The target is the delta subunit of 2-oxoglutarate ferredoxin oxidoreductase from Eubacteriales. Its site spans helices and loops, mixing hydrophobic and charged side chains.

Target sequence: MANALAAPKAVHIVVREGWCKGCGICVALCPKEVLSLNGSGKVAVVNPDRCVGCGRCEIHCPDFAIGIEVKKQ

The starting binder, an antibody Fv: VH: QVQLVQSGGGLVQPGGSLRVSCAASGFTFSDHIMDWVRQAPGKGFEWVGRSLSKPRRYTTEYAASVRGRFTISRHTSEDLLYLELNTVKTEDTAVYFCARETFDPSPPKPIFEIIDIWGQGTMVTVSS VL: DIQMTQSPSSVSASVGDRVIITCRASQGVADLVAWYQQKPGRAPRLLIYDADNLESGVPSRFSGRGSGTEFTLTINSLQPEDFATYYCQQYRPKTLTFGGGTKVEIK

Predicted complex (target, then binder):
């Protein structure tokens, strides 16, 4: 594993595309390239298995368009 | 002029309560995540907790050492951040700092999470 | 929690010396590390953010390097106003943790 972040437990990424206004903050902040803007300019999950559950995207999304759920089981 | 000015603090008995206040000026208070960080005499820093920004409804998070005993809140019309210390222990003796995290959503490189402004600190002494 | 182990705990140095301070994170934190200077009785001052970015108004004799788990702060040509305690801090969500500090004292 070449990246500097700890491997995640089970992580579920919730996207509310209809709320997203396409600011790109979440894409720029993601350390693992999990997210991208799609053809409509809205957030999309492109590499879900890379997510480490850090929550940077969720915390700083002004539109509540992305959420991170870490599953205990 | 961006600044954080603290007040409150002082001496409190173990098991007691007190409030420390932090007045923000010179910036849009609601945009910034705000932190409390403490420094025991002669020691390093320990993060206490934070209040998220307005889009996150000022939701709070706490270090395990204080969770359930301390409460962080804001008086949003007055640009005040509070820390209420309850059920205090002698190990809570420290200088308490309020701190501002950066808020710069500008592309291509947003800047968040960095503490760039600190209050002057408020001493809390827990002693019988 | 991510622990930050800072070394040395203190260093005696003369004006003009090069001082190197290191921090090791218990887990990878990418470049999400800041460095602070604190003088007695004062609030900390931000020096470096994102491991190697110099904060505005901080002299260029300060520099940072590192990624992942190992980080350094270098003070080139130590000045009288640089005698202080220095702290690293990681800010990978959801917690913030600090190194134990390095006191830079006049020799």
């Amino acid at each position: 594993m070449a990246n500097a972040l700890a491997a995640p437990k089970a992580v579920h990424i919730v996207v509310r595309e209809g709320w997203c206004k396409g600011c790109g903050i979440c894409v720029a902040l993601c350390p693992k390239e999990v997210l991208s803007l799609n053809g409509s300019g809205k957030v999309a999950v492109v590499n879900p298995d890379r997510c480490v559950g850090c929550g940077r995207c969720e915390i700083h999304c002004p539109d509540f368009a992305i959420g991170i759920e870490v599953k205990k089981q | 002029q961006v600044q954080l000015v603290q007040s409150g603090g002082g001496l409190v008995q173990p098991g007691g309560s007190l409030r420390v206040s932090c007045a923000a000026s010179g910036f849009t208070f609601s945009d910034h995540i705000m932190d409390w960080v403490r420094q025991a005499p002669g020691k390093g820093f320990e993060w206490v907790g934070r209040s998220l920004s307005k889009p996150r409804r000022y939701t709070t998070e706490y270090a395990a050492s204080v969770r359930g005993r301390f409460t962080i809140s804001r008086h949003t019309s007055e640009d005040l951040l509070y820390l209420e210390l309850n059920t205090v222990k002698t190990e809570d003796t420290a200088v308490y700092f309020c701190a501002r995290e950066t808020f710069d959503p500008s592309p291509p490189k947003p800047i968040f999470e960095i503490i760039d402004i600190w209050g002057q600190g408020t001493m809390v002494t827990v002693s019988s | 929690d991510i622990q930050m182990t800072q070394s040395p705990s203190s260093v005696s140095a003369s004006v003009g010396d090069r001082v190197i301070i290191t921090c090791r994170a218990s887990q990878g934190v990418a470049d999400l590390v800041a460095w602070y200077q604190q003088k007695p009785g004062r609030a900390p001052r931000l020096l470096i953010y994102d491991a190697d970015n110099l904060e505005s108004g901080v002299p260029s004799r300060f520099s940072g390097r590192g990624s992942g788990t190992e980080f350094t702060l270098t003070i080139n040509s130590l000045q009288p106003e640089d005698f202080a305690t220095y702290y690293c801090q990681q800010y990978r969500p959801k917690t913030l943790t600090f190194g134990g500090g390095t006191k830079v004292e006049i020799k």

Residues are numbered sequentially along each chain, and binder residues are marked heavy or light. Every structure and outcome here is computed, and none has been confirmed by experiment. Each trial mutates the reference, the best design so far, and is compared with it.

What happens with leucine in place of heavy Glu113 and alanine in place of light Gly28? The glutamate, in CDR-H3, salt-bridges target Arg56 and hydrogen-bonds to target His60; the glycine has no steady contact.

Prediction: The calculation disfavors the pair and gives no reliable pose. Lost polar bonds are a plausible cause, though neither mutation is isolated.

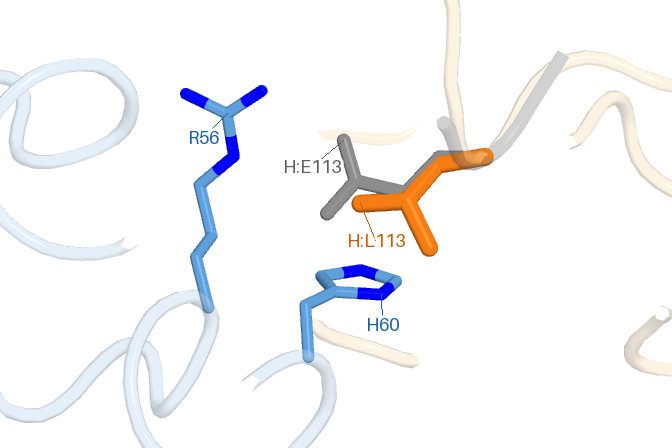
Leucine (orange) in place of heavy Glu113 (gray), overlaid on the reference pose with target Arg56 and His60 (blue). Here and below, any dashes link polar atoms that lie close in one sampled model; only those that persist from model to model count as bonds in the text.

What about tryptophan in place of heavy Phe112, which rests against target Ile25, Leu29 and His60?

Prediction: The variant is less likely to bind, by the model. Its placement is uncertain, but the larger ring may crowd these helical residues.

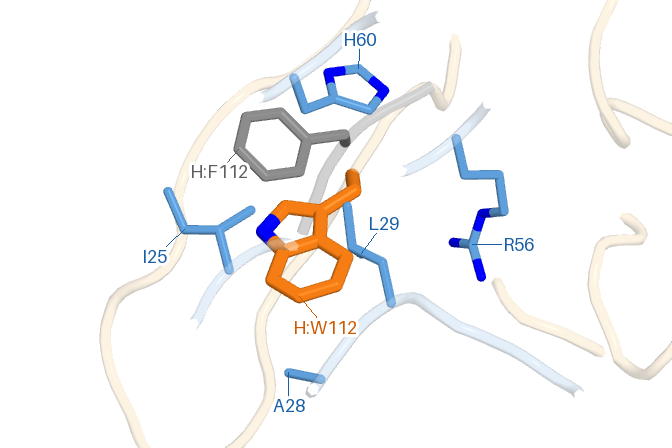
Tryptophan in place of heavy Phe112, overlaid on the reference pose near target Ile25, Leu29 and His60.

How does isoleucine fare in place of light Leu32, a CDR-L1 residue lying against target Arg56?

Prediction: Modelled binding is about the same, and the reference stays. Isoleucine only grazes target Arg56, while heavy Leu52 gains contact with target Ile59 and light Pro93 with target Gly55, perhaps compensating.

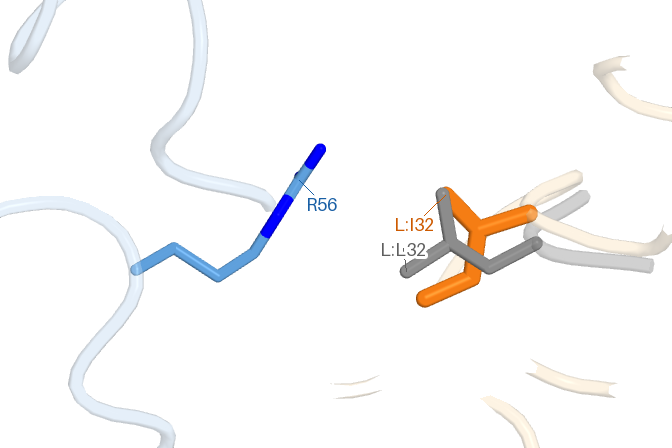
Isoleucine in place of light Leu32, beside target Arg56.

What follows from lysine in place of light Ala30, which has no steady target contact?

Prediction: Binding is predicted to weaken. No dependable pose emerges, and the contacts offer no explanation.

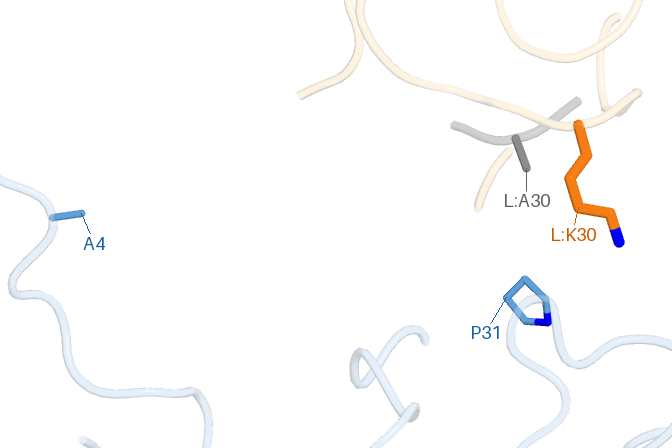
Lysine in place of light Ala30, with target Ala4 and Pro31.

What about phenylalanine in place of heavy Ile33, with tryptophan in place of heavy Arg56? The isoleucine brushes target Ile59 and His60. The arginine, in CDR-H2, hydrogen-bonds to the backbone of target Glu58 and Cys61 and leans on target Phe64.

Prediction: This combination is disfavored by the calculation, its pose unresolved. Tryptophan probably cannot reproduce arginine's hydrogen bonds, although either mutation could be responsible.

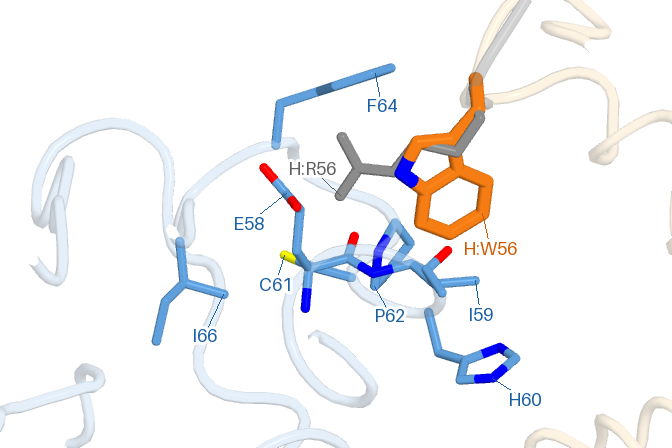
Tryptophan in place of heavy Arg56, overlaid on the reference pose near target Glu58, Cys61 and Phe64.

How does tyrosine do in place of heavy Pro108, which skims target Ala28?

Prediction: By the model, binding is less likely, and the pose is unsettled. Proline's rigidity may help shape CDR-H3.

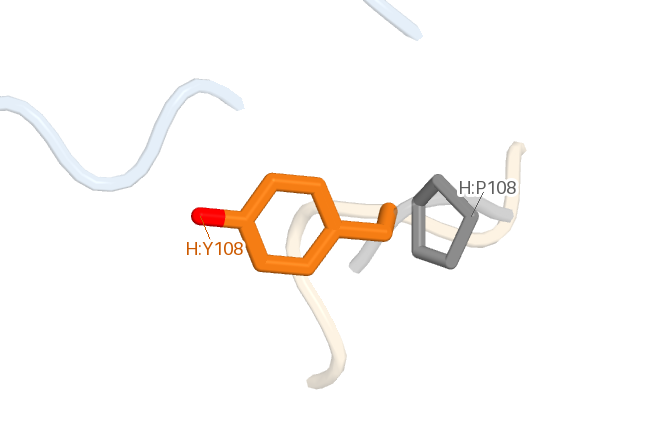
Tyrosine in place of heavy Pro108, overlaid on the reference pose, with no target residue near enough to draw.

What comes of valine in place of light Pro93 and serine in place of light Thr95? Both sit in CDR-L3, where the proline meets target Arg56 and the threonine has no lasting contact.

Prediction: Together they are predicted to weaken binding, with no trustworthy pose. A loosened loop is one possibility.

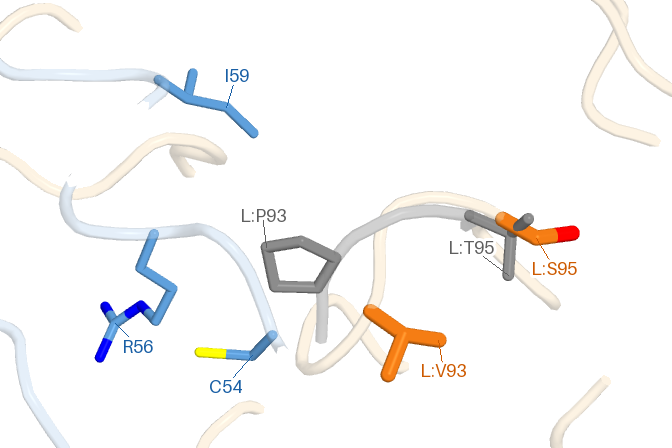
Valine and serine in place of light Pro93 and Thr95, with target Cys54, Arg56 and Ile59.

And serine alone in place of light Pro93, that neighbor of target Arg56?

Prediction: The calculation disfavors it and cannot place the binder reliably. This suggests that proline itself contributes, through stiffness or nonpolar contact.

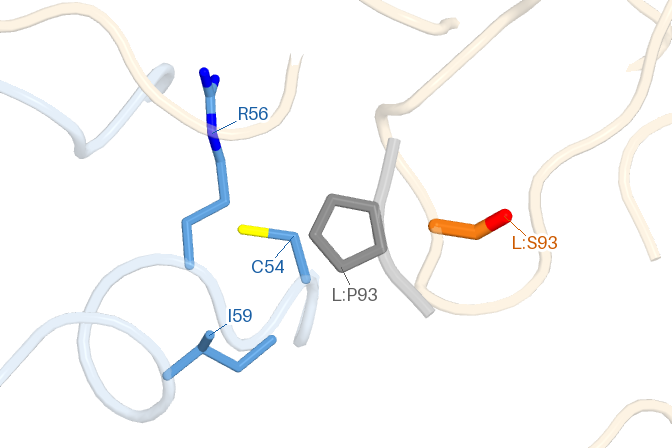
Serine in place of light Pro93, with target Cys54, Arg56 and Ile59.

What happens with tyrosine in place of heavy Pro55 and aspartate in place of light Leu32? The proline, in CDR-H2, grazes target Phe64; the leucine lies against target Arg56.

Prediction: The design is less likely to bind, by the model, and its contacts are uncertain. Tyrosine may be too bulky, or aspartate may sacrifice useful nonpolar packing.

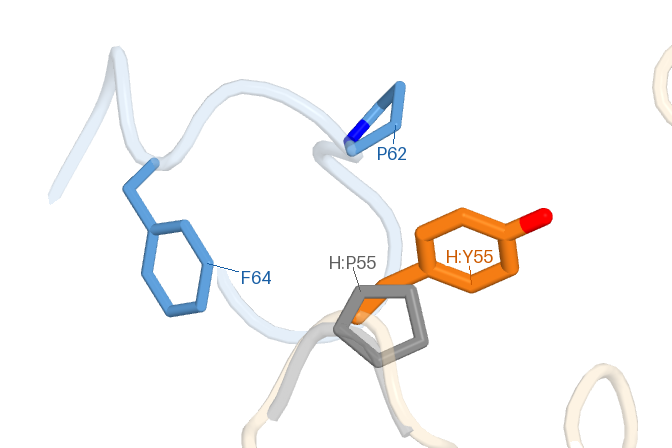
Tyrosine in place of heavy Pro55, near target Pro62 and Phe64.

What about leucine in place of heavy Pro55 and glutamate in place of light Gly28? Of the old residues, only the proline touches the target, faintly, at Phe64.

Prediction: The pair is favored by the calculation and becomes the reference. Leucine nestles against target Pro62 and Phe64, while glutamate just reaches target Lys32. Hydrophobic contact, charge attraction or both may help.

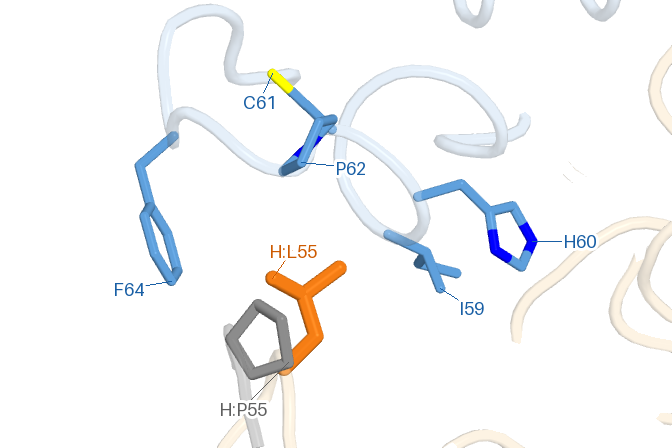
Leucine in place of heavy Pro55, near target Pro62 and Phe64.

How does methionine fare in place of heavy Glu113, the polar partner of target Arg56 and His60?

Prediction: It is predicted to weaken binding, leaving no clear pose. Methionine offers reach without charge, so the missing salt bridge and hydrogen bond probably matter.

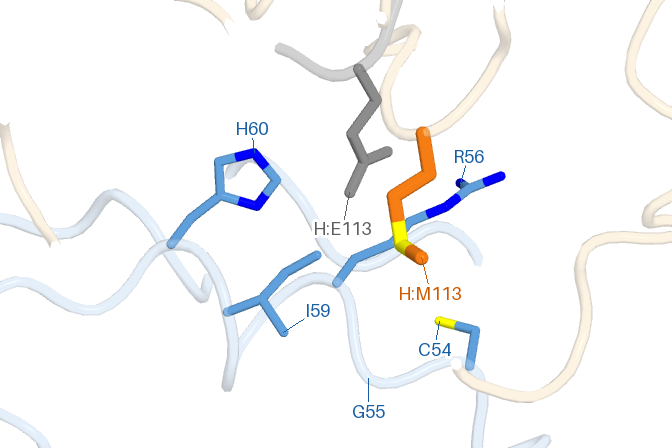
Methionine in place of heavy Glu113, beside target Arg56 and His60.

What follows from lysine in place of heavy Leu55, which contacts target Pro62 and Phe64?

Prediction: The calculation finds little difference, so leucine stays. Lysine keeps the contact with target Pro62, presumably through its hydrocarbon stem, and packing against target Phe64 seems dispensable here.

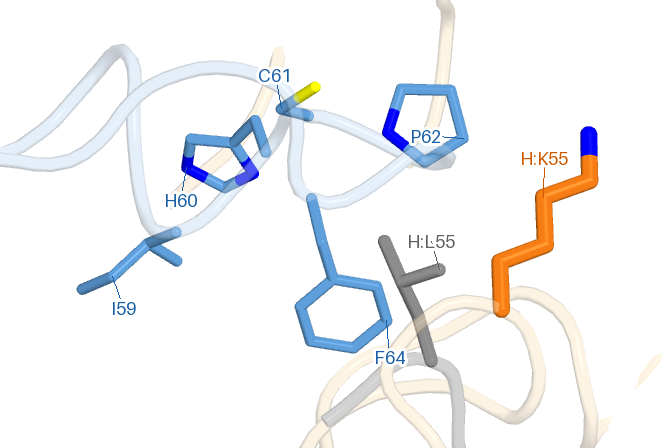
Lysine in place of heavy Leu55, near target Pro62 and Phe64.

What about tyrosine in place of heavy Arg56? The arginine now hydrogen-bonds to the target backbone at Glu58, Ile59 and Cys61, and rests against target Ile59 and Phe64.

Prediction: Binding is far less likely, by the model, with no credible pose. Arginine's long side chain and multiple hydrogen-bond donors probably suit this backbone better than an aromatic ring does.

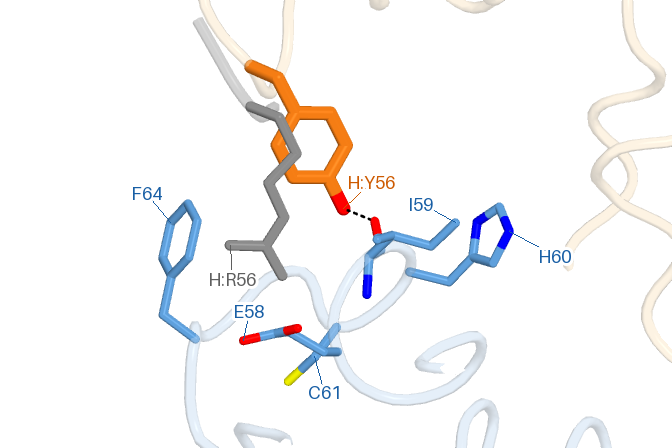
Tyrosine in place of heavy Arg56, with target Glu58, Ile59, Cys61 and Phe64.

How does leucine do in place of light Arg92, a CDR-L3 residue brushing target Val52?

Prediction: The mutation is predicted to strengthen binding and joins the reference. Leucine settles against target Cys54, suggesting that this loop patch prefers a nonpolar neighbor to a positive charge.

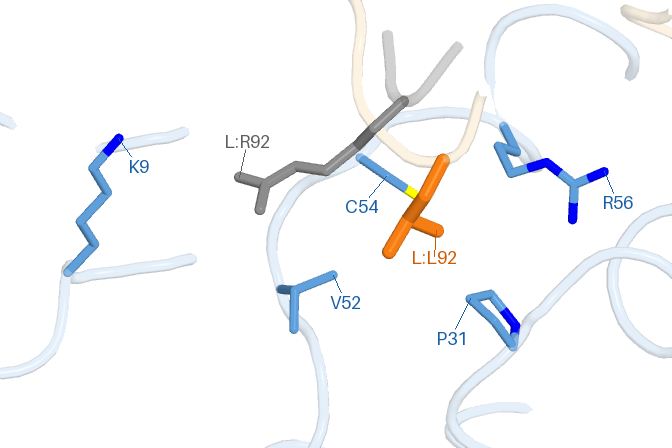
Leucine in place of light Arg92, near target Val52 and Cys54.

What comes of arginine in place of heavy Pro107 and glycine in place of heavy Pro110? The former has no steady contact; the latter sits against target Ile25 and Ala28.

Prediction: The calculation strongly disfavors the pair, and the pose is doubtful. Removing both prolines may slacken CDR-H3 and cost hydrophobic contact, but their separate effects are unknown.

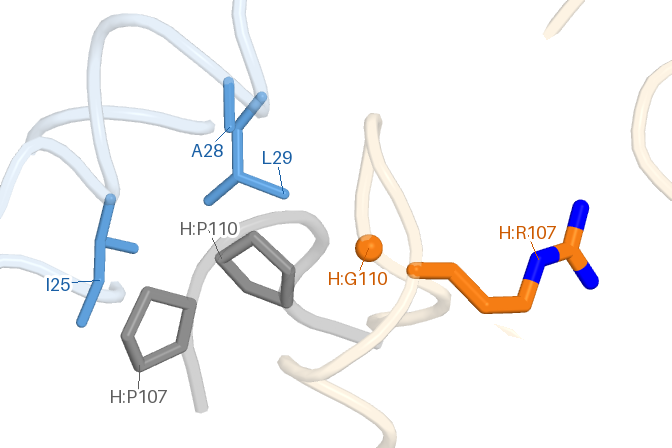
Arginine and glycine in place of heavy Pro107 and Pro110, with target Ile25, Ala28 and Leu29.

And tyrosine in place of heavy Glu113, still bonded to target Arg56 and His60?

Prediction: Binding is predicted to weaken greatly, with no reliable placement. Tyrosine can hydrogen-bond, but it lacks the negative charge and may be too large.

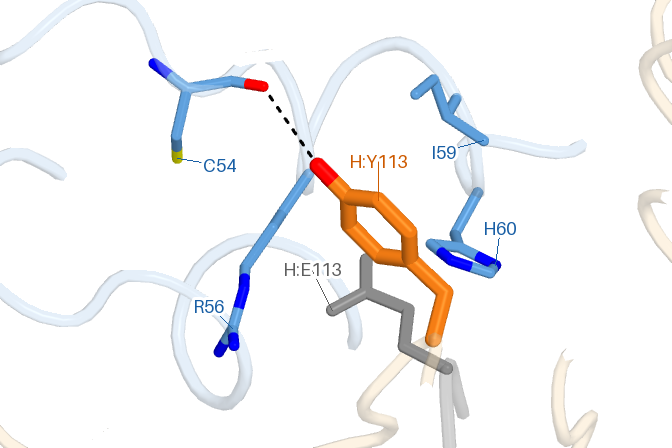
Tyrosine in place of heavy Glu113, beside target Arg56 and His60.

What happens with leucine in place of heavy Glu113 and methionine in place of light Leu92? The glutamate engages target Arg56 and His60, while light Leu92 touches target Cys54.

Prediction: This variant is much less likely to bind, by the model, and its pose is unclear. Losing glutamate is the likely cause, given the single mutations there, though methionine may contribute.

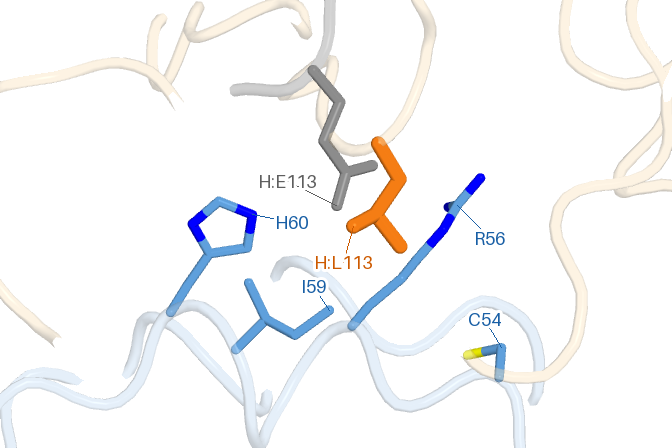
Leucine in place of heavy Glu113, with target Cys54, Arg56 and His60.

How does proline fare in place of light Thr95, which makes no consistent target contact?

Prediction: It is favored by the calculation and carried forward. Proline has no steady contact either, but light Leu32 gains contact with target Pro31, and light Leu92 with target Val52. A stiffer CDR-L3 may position them better.

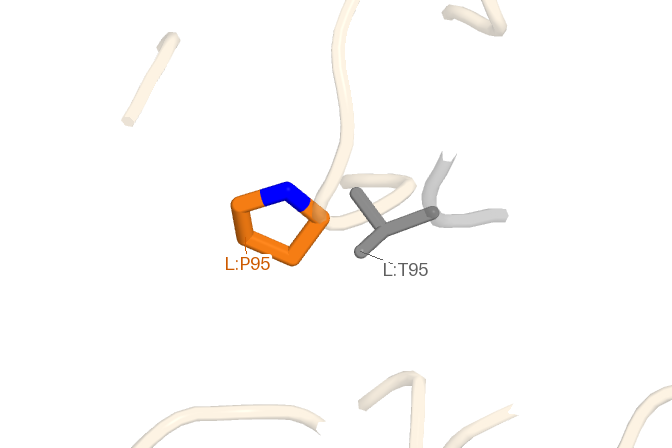
Proline in place of light Thr95, with no target residue near enough to draw.

Which design is best overall?

The last reference has leucine in place of heavy Pro55, glutamate in place of light Gly28, leucine in place of light Arg92 and proline in place of light Thr95. By the model, it is far more likely to bind than the start, with moderate confidence in its interface.

Final sequences: VH: QVQLVQSGGGLVQPGGSLRVSCAASGFTFSDHIMDWVRQAPGKGFEWVGRSLSKLRRYTTEYAASVRGRFTISRHTSEDLLYLELNTVKTEDTAVYFCARETFDPSPPKPIFEIIDIWGQGTMVTVSS VL: DIQMTQSPSSVSASVGDRVIITCRASQEVADLVAWYQQKPGRAPRLLIYDADNLESGVPSRFSGRGSGTEFTLTINSLQPEDFATYYCQQYLPKPLTFGGGTKVEIK

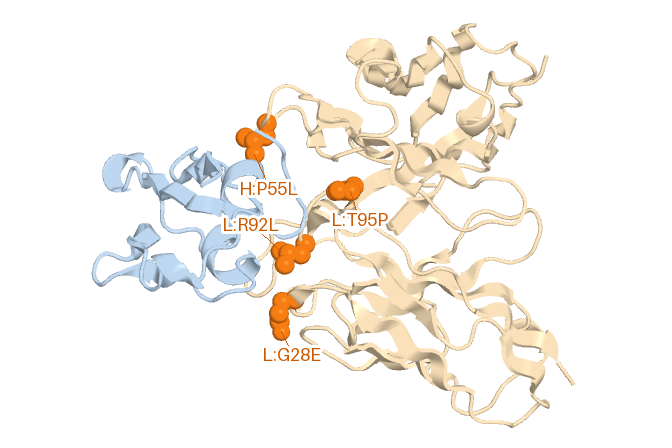
The whole final complex, with the target pale blue, the binder pale orange and the mutated side chains as orange spheres.

What does this target want from a binder?

The predictions favor two charged anchors. Heavy Glu113 pairs with target Arg56 and His60, while heavy Arg56 ends up salt-bridged to target Glu58 and resting against target Ile59 and Phe64.

Around them, the predictions favor nonpolar packing: heavy Pro110 and Phe112 along target Ile25, Ala28 and Leu29, light Leu32 against target Pro31 and Arg56, and light Leu92 against target Val52 and Cys54. Leucine or lysine suits heavy position 55, beside target Pro62. Light Glu28 salt-bridges target Lys32 in the final model, though its own benefit is untested. Prolines at heavy 108 and light 93 and 95 are also favored, probably for loop shape.

The calculations argue against uncharged residues at heavy 113, aromatics at heavy 56, tryptophan at heavy 112, lysine at light 30 and removing those loop prolines.